Our starting design was a 119-residue nanobody, modelled against the strands and adjoining loops of the septum site-determining protein MinC from Bacillota. Every structure and binding effect here was computed, and none was measured.

The target sequence: MHLRELRSNTPPGEEEGDDYPFGDMPGYSDTTLICRHLRSGQKVFCEGNLVILGDINPGAEVVAGGNIVVMGSLRGLAHAGAFGDETAIISAYRLSPTQLRIANHITRPPDGEVIVVSTPELARIRAGKVVIEKLKI

The starting nanobody: QLQLVESGGGLVQPGGSLRLSCEASGFTFSTNTKYWYRQAPGKQRELVAFILSNGTTGYADSVKGRFTISRDNAKNTVYLQMNSLRPEDTAIYYCAKLSDDPRNYEDYWGKGTPVTVSS

The two are predicted to dock like this:
Amino acid sequence: MHLRELRSNTPPGEEEGDDYPFGDMPGYSDTTLICRHLRSGQKVFCEGNLVILGDINPGAEVVAGGNIVVMGSLRGLAHAGAFGDETAIISAYRLSPTQLRIANHITRPPDGEVIVVSTPELARIRAGKVVIEKLKI
Amino acid sequence: QLQLVESGGGLVQPGGSLRLSCEASGFTFSTNTKYWYRQAPGKQRELVAFILSNGTTGYADSVKGRFTISRDNAKNTVYLQMNSLRPEDTAIYYCAKLSDDPRNYEDYWGKGTPVTVSS
């Protein structure tokens, strides 16, 4: 719900960013849909948003000027907001990347940890860091 | 040692052209994405263009149609051809290899080459 039923004492005309997993995203009109898996060595770029119906395997790389949504397992490298959009998100049915970048920010799993991913997740910038959150629908 | 060395910057009039070069040494050039960033005085560093290992390129909206990134793997060199230059293109231009390896966190940056566009 982009108009937010749980309004705090926020003045009229302001929106709270912390309670919504999906805001209105007016900056990108173009979305590229790819209906296949990406395998090691395959690399894709689009200027707008990218939606993948399939898996992104280790060794694959996807780069978007806007947002990235993977309806599958993201196990490779994903770079959203590549030209500096810190509001860009990366979401996947299973988010287990080797590396994520949003704008100029990077994150990846800690060395030596096994991370079990059992629910859809979303990555975004909060307080200057890439954070991964459960995707609430 | 991994090194990136930019060259080709200078003073140019509006509407002019420059070709920047970035020579890489000490790592496998052809398998890495290469980037051009720029930083104007008082501004944050911004991505200008990139070229993926498969040759796919991307550009910031502010430079599309005017700038062209390319690479010559035999010379371990990436280029940025800058045409129709404007005063707002004035910046220090940096070549970069950003980490794309899960076992190597380090981004590598050149020293930068200054570009000034003024009449």
């Amino acid at each position: 719900m982009h108009l937010r039923e749980l309004r705090s004492n926020t003045p009229p005309g302001e929106e709270e960013g912390d309670d919504y997993p999906f805001g209105d995203m007016p900056g990108y009109s173009d979305t590229t849909l790819i209906c296949r898996h990406l395998r090691s060595g395959q690399k894709v770029f689009c200027e707008g948003n990218l939606v993948i119906l399939g898996d992104i395997n280790p060794g694959a790389e996807v780069v978007a000027g806007g947002n990235i949504v993977v309806m599958g397992s993201l196990r490779g490298l994903a770079h959203a907001g590549a030209f500096g959009d810190e509001t860009a998100i990366i979401s996947a049915y299973r988010l287990s990347p080797t590396q994520l970048r949003i704008a100029n920010h990077i994150t990846r799993p800690p060395d030596g940890e096994v991370i079990v991913v059992s629910t859809p997740e979303l990555a975004r910038i909060r307080a200057g860091k890439v954070v991964i959150e459960k995707l609430k629908i | 040692q991994l090194q990136l060395v930019e060259s080709g910057g200078g003073l140019v009039q509006p509407g002019g052209s420059l070709r920047l070069s970035c020579e890489a040494s000490g790592f496998t050039f052809s398998t890495n994405t290469k980037y051009w960033y720029r930083q104007a005085p008082g501004k944050q560093r911004e991505l200008v263009a990139f070229i993926l290992s498969n040759g796919t390129t991307g550009y910031a909206d502010s430079v599309k149609g005017r700038f062209t990134i390319s690479r010559d793997n035999a010379k371990n060199t990436v280029y940025l051809q800058m045409n129709s230059l404007r005063p707002e293109d004035t910046a220090i231009y940096y070549c970069a290899k950003l980490s794309d390896d899960p076992r190597n966190y380090e981004d590598y940056w050149g020293k930068g080459t200054p570009v000034t566009v003024s009449s």

Residues are numbered sequentially along each chain, without an antibody scheme. From the binder's CDR2, Phe50 lay against the target's Phe45, Val63 and Phe83, while Leu52 and Ser53 leaned on target Lys43. The framework added Leu47 and Ala60 around target Phe83, and Lys64 formed a salt bridge with target Glu47. In CDR3, Asp107 paired with target Arg101, and Tyr105 rested on target Arg108. Each candidate was made from the best design so far, the parent sequence, and compared with it.

The first candidate changed tyrosine 105 to alanine, and predicted binding held steady. Alanine still touched the target's Arg108, as tyrosine had, which suggested that the phenol ring added little there. The parent sequence stayed as it was.

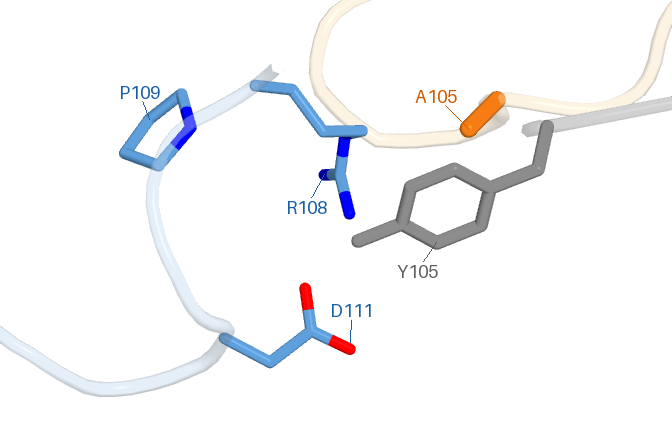
Tyrosine 105 to alanine, with the old side chain in gray, the new one in orange, and target Arg108, Pro109 and Asp111 in blue. These views use one predicted model apiece and draw its polar contacts as dashes; some don't hold up in repeat predictions, and the text doesn't count them.

The variant combining leucine 98 to isoleucine with tyrosine 105 to alanine looked, in the model, like a worse binder than the parent sequence. The original residues had touched target Arg101 and Arg108 respectively, but this candidate could not be placed reliably. Since the alanine alone had been tolerated, isoleucine appeared to carry a cost, at least beside a small residue at 105.

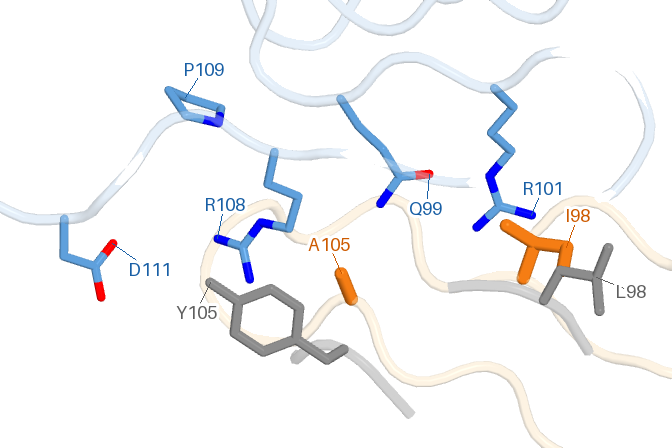
Tyrosine 105 to alanine and leucine 98 to isoleucine, near target Gln99, Arg101 and Arg108.

After tyrosine 59 to tryptophan and serine 99 to tryptophan, computed binding deteriorated sharply. Tyr59 had only grazed target Phe83, whereas Ser99 had made backbone hydrogen bonds with target Gln99 and Arg101. No dependable pose emerged. A bulky indole at 99 may have displaced CDR3, though the two mutations were not separated.

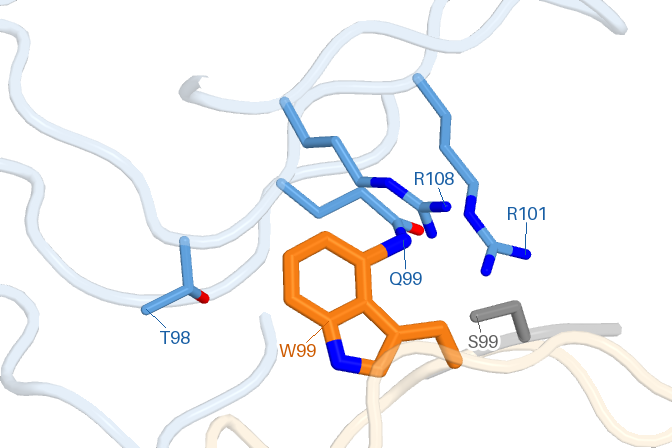
Serine 99 to tryptophan, with target Thr98, Gln99, Arg101 and Arg108.

With serine 53 to glycine and asparagine 54 to aspartate, the nanobody was expected to bind far less avidly than the parent sequence. Ser53 had rested against target Lys43, with Asn54 just reaching it, and the new arrangement was uncertain. An acid beside a lysine sounds attractive, but any such gain may have been outweighed by a looser loop or the cost of stripping water from a charge.

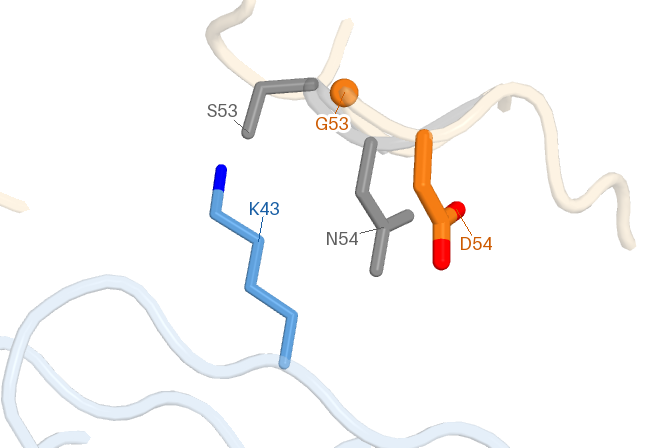
Serine 53 to glycine and asparagine 54 to aspartate, beside target Lys43.

Following proline 102 to tyrosine and aspartate 107 to glutamate, MinC was predicted to be bound much more weakly. Pro102 had sat against target Thr98, and Asp107 had bridged to target Arg101; the replacements had no trustworthy placement. Removing proline frees the backbone, and glutamate holds its charge farther out, so either could have upset the loop's fit.

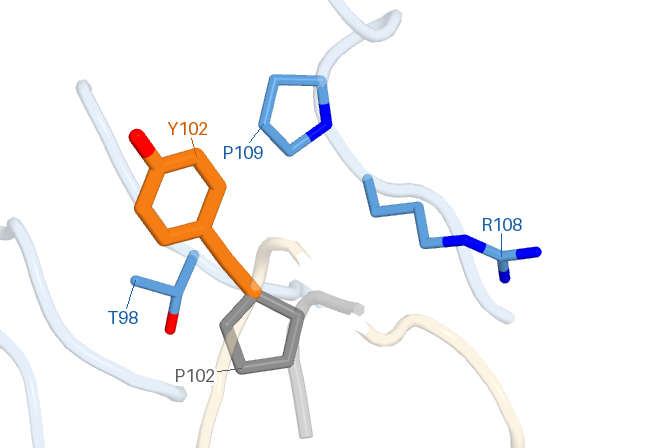
Proline 102 to tyrosine, with target Thr98, Arg108 and Pro109.

As for asparagine 54 to phenylalanine, the nanobody ended up binding far worse in the prediction. Asn54 had made only glancing contact with target Lys43, yet this single mutation left no convincing complex. That slight contact did not explain so large a loss; perhaps the CDR2 turn depended on asparagine for its shape.

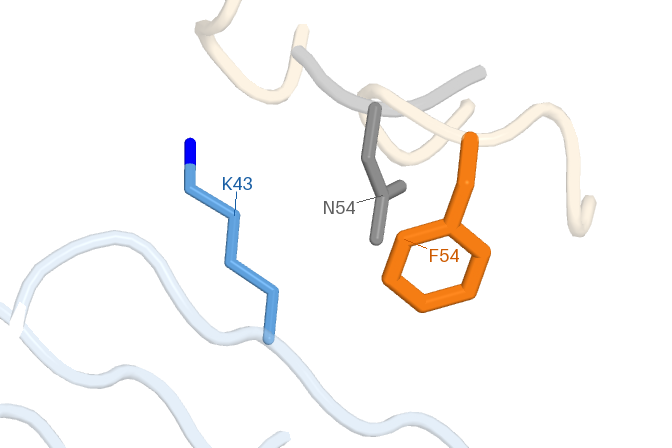
Asparagine 54 to phenylalanine, beside target Lys43.

Next came aspartate 100 to leucine with aspartate 107 to tyrosine, and modelled binding dropped steeply. Asp100 had sat near the like-charged target Glu61, so a neutral residue might have brought relief. But the candidate also gave up the acid that paired with target Arg101, plausibly the greater cost, and its pose was unresolved.

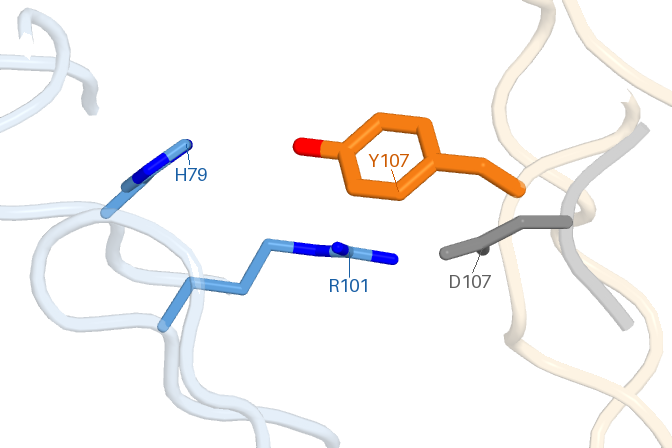
Aspartate 107 to tyrosine, laid onto the earlier design's pose, with target His79 and Arg101.

The tyrosine 35 to asparagine variant looked like neither a better nor a worse binder in the model. This CDR1 tyrosine had brushed target Glu61, and asparagine made no lasting contact, so little seemed to be lost. The starting design remained the parent sequence.

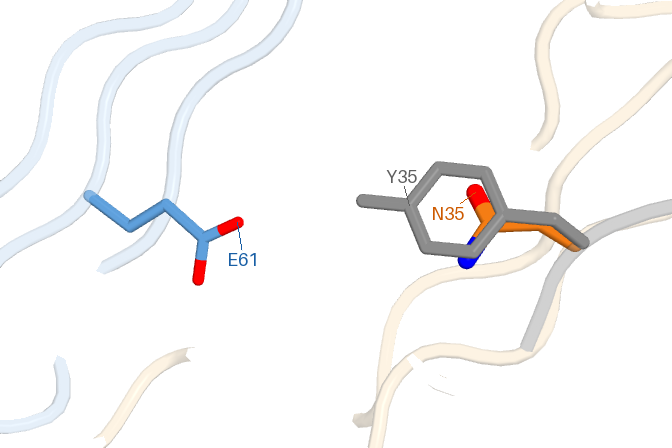
Tyrosine 35 to asparagine, near target Glu61.

Predicted binding after aspartate 107 to serine deteriorated greatly. Short, neutral serine could not replace the salt bridge to target Arg101, and the nanobody found no reliable position. Because this mutation stood alone, it pointed directly to the importance of that charge pair.

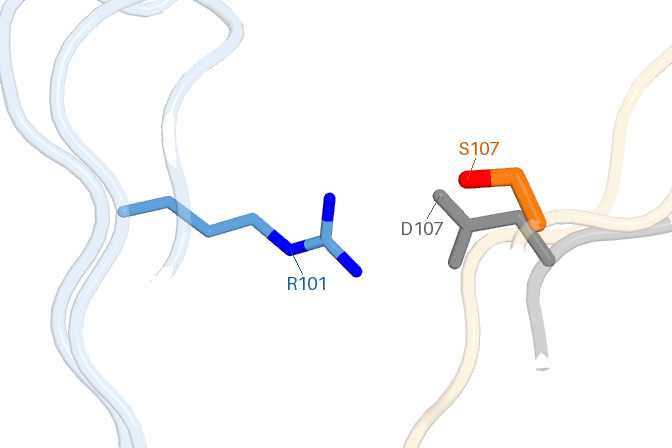
Aspartate 107 to serine, laid onto the earlier design's pose, with target Arg101.

The binder with leucine 98 to isoleucine and tyrosine 105 to tryptophan was expected to bind more avidly than the parent sequence. Ile98 kept the contact with target Arg101 and added Leu77. Where tyrosine had met only target Arg108, the broader indole also reached Thr98, Gln99 and Pro109. Elsewhere, binder Thr33 gained a hydrogen bond to target Glu61, binder Asp100 no longer crowded that acid, and binder Ser99 lost its backbone hydrogen bonds.

The same isoleucine had fared poorly alongside alanine, so tryptophan seemed to make the difference between those two candidates, although it was never tested alone. Both mutations were carried forward.

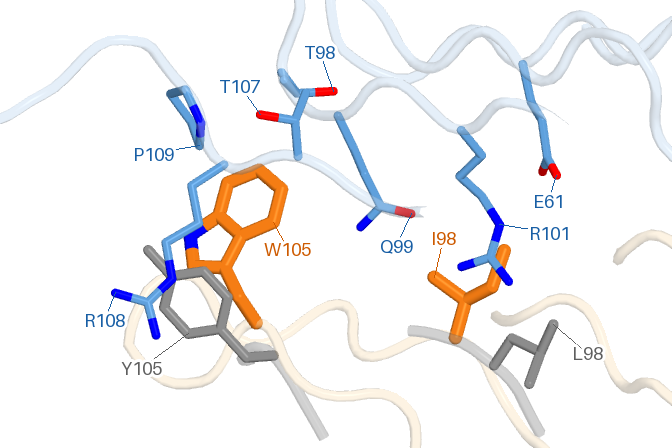
Tyrosine 105 to tryptophan and leucine 98 to isoleucine, with target residues including Glu61, Gln99, Arg101 and Arg108.

Following phenylalanine 29 to valine, the target was predicted to be bound better than by this new parent sequence. Neither residue made persistent contact with MinC, so the contacts offered no explanation, though an effect on the shape of CDR1 was possible. Val29 joined the parent sequence.

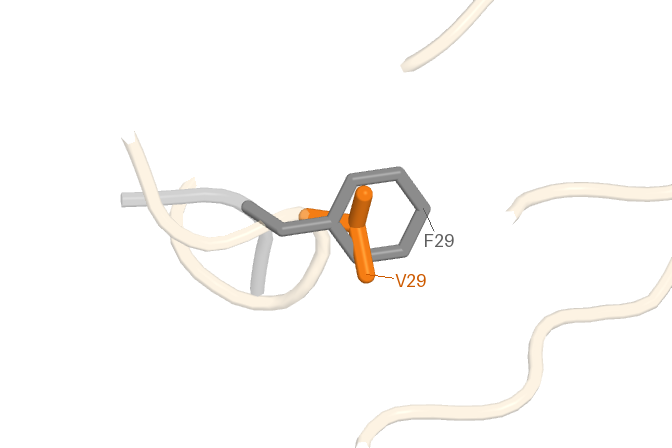
Phenylalanine 29 to valine, with no target residue close enough to be drawn.

As for asparagine 54 to glutamine with glycine 58 to leucine, computed binding ended up far worse. In the current parent sequence, Asn54 lay against target Lys43 and hydrogen-bonded to its backbone, while Gly58 skimmed target Phe45 and Phe83. The candidate had no clear pose. A longer amide might have missed that bond, or leucine might have lacked room beside the rings.

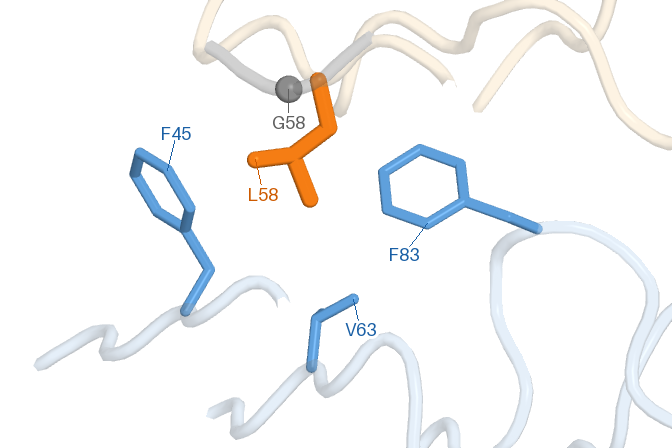
Glycine 58 to leucine, with target Phe45, Val63 and Phe83.

Serine 53 to tryptophan was tried with threonine 57 to phenylalanine, and binding fell heavily, according to the model. The small originals had lightly touched target Lys43 and Phe45 respectively. Two large rings may have crowded CDR2, but without a credible pose or separate tests, neither could be singled out.

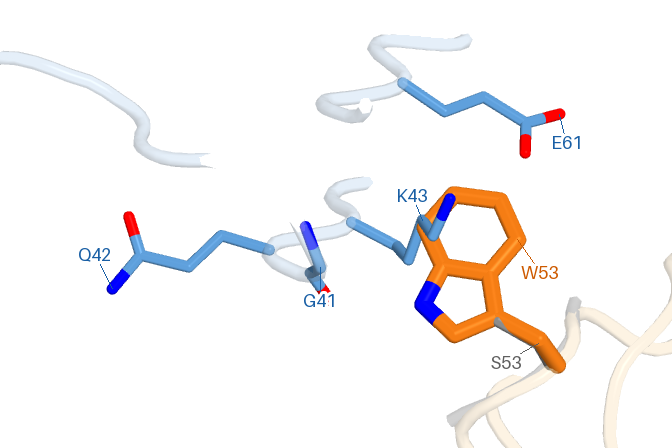
Serine 53 to tryptophan, laid onto the earlier design's pose, with target Gly41, Gln42, Lys43 and Glu61.

The tryptophan 105 to alanine variant looked like a far worse binder in the prediction. Alanine kept contact with target Arg108 and even made a backbone hydrogen bond to it, but a methyl group presumably could not replace an indole's broad face against arginine. Alanine had been harmless in the starting design; here it replaced a larger ring and again accompanied Ile98.

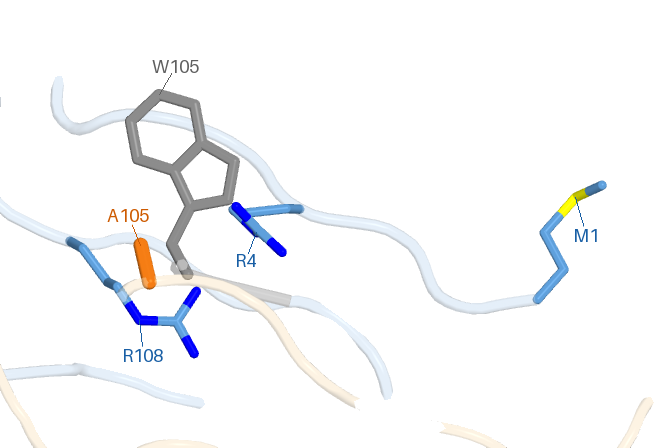
Tryptophan 105 to alanine, with target Met1, Arg4 and Arg108.

After tyrosine 35 to aspartate, modelled binding deteriorated severely. By now Tyr35 was hydrogen-bonding to target Arg101, and the aspartate variant could not be positioned with confidence. Asparagine had been tolerated before that bond appeared, so the loss might have reflected either the tyrosine's new role or a poorly accommodated charge.

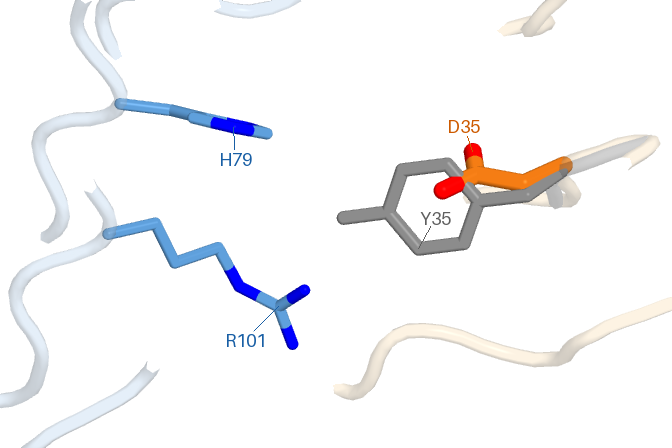
Tyrosine 35 to aspartate, laid onto the earlier design's pose, with target His79 and Arg101.

The candidate with asparagine 54 to aspartate and tryptophan 105 to proline was expected to bind much less avidly. The replaced residues had held target Lys43 and Arg108, and no settled complex remained. Aspartate lacks asparagine's side-chain hydrogen-bond donor, while proline removes the indole and constrains the backbone, so both loops may have suffered.

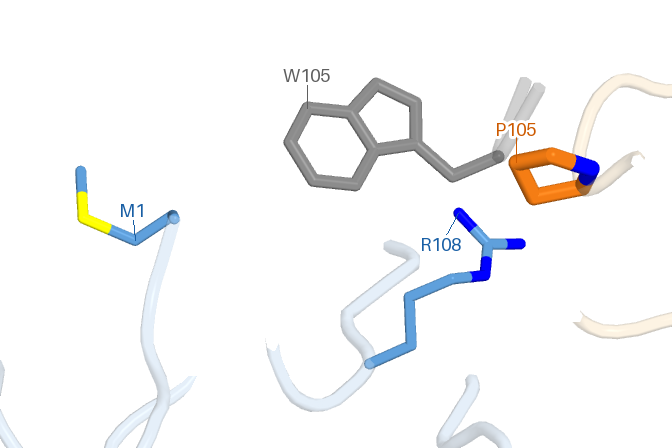
Tryptophan 105 to proline, with target Met1 and Arg108.

Following asparagine 54 to aspartate with tryptophan 105 to isoleucine, MinC was predicted to be bound far worse than by the parent sequence. The same contacts with target Lys43 and Arg108 were at stake, and the pose was again doubtful. A branched hydrophobic residue in place of proline did not rescue the pair, and the aspartate's share remained unknown.

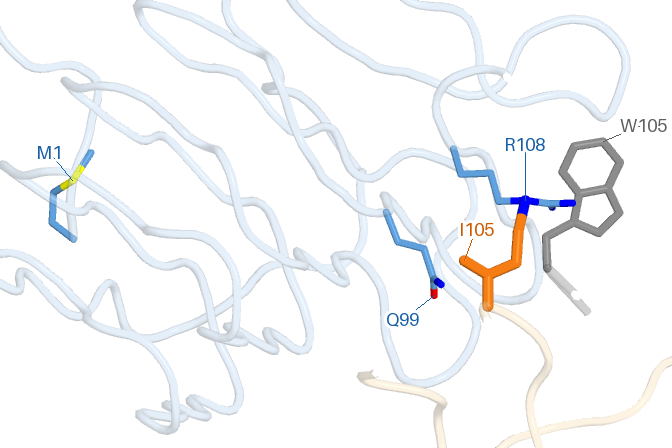
Tryptophan 105 to isoleucine, with target Met1, Gln99 and Arg108.

As for lysine 34 to methionine with tyrosine 59 to leucine, the nanobody ended up binding better in the model. Position 34 had no sustained target contact before or after, and Leu59 grazed target Phe83 as tyrosine had. The contacts did not account for the gain, which might have come from packing within the nanobody. Both mutations were kept.

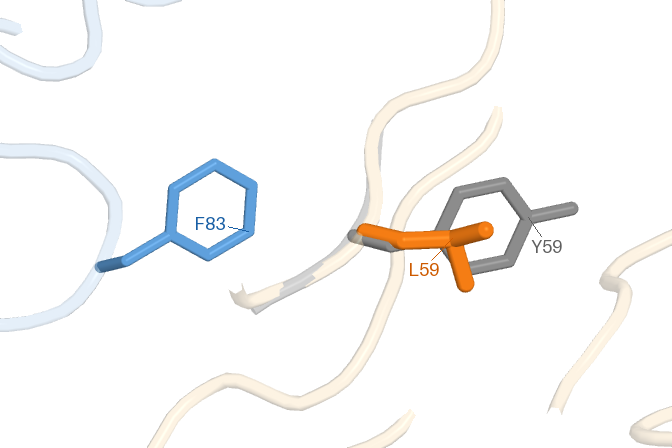
Tyrosine 59 to leucine, near target Phe83.

That candidate was the best overall, with a confidently modelled interface and far better predicted binding than the start. It carried Val29, Met34, Leu59, Ile98 and Trp105.

Its sequence: QLQLVESGGGLVQPGGSLRLSCEASGFTVSTNTMYWYRQAPGKQRELVAFILSNGTTGLADSVKGRFTISRDNAKNTVYLQMNSLRPEDTAIYYCAKISDDPRNWEDYWGKGTPVTVSS

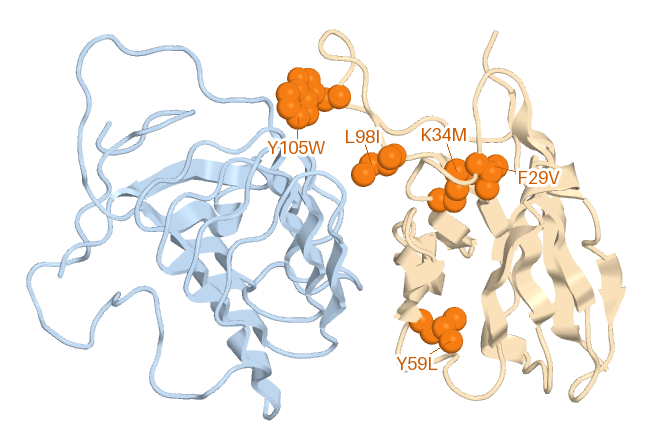
The whole final complex, with the target in pale blue, the binder in pale orange, and the side chains that differ from the start as orange spheres.

So what did MinC want from a binder? In CDR3, the predictions favored aspartate at 107 to pair with target Arg101, and tryptophan at 105, accompanied by isoleucine at 98, to lie against target Thr107 and Arg108. In CDR2, they favored asparagine at 54, bonded to the backbone of target Lys43. The best model also covered the target's Phe45, Val63 and Phe83 with the binder's hydrophobic Leu47, Phe50, Leu52 and Ala60, and linked binder Thr33 and Lys64 to target Glu61 and Glu47, though none of those binder positions was varied. Away from the main contacts, valine at 29 and the pairing of methionine at 34 with leucine at 59 were preferred.

The predictions argued against losing the aspartate at 107, shrinking the tryptophan at 105, replacing the asparagine at 54, or putting aspartate at 35. Less certainly, because those mutations came in pairs, they favored keeping proline at 102 and avoiding bulky side chains at binder positions 53, 57, 58 and 99.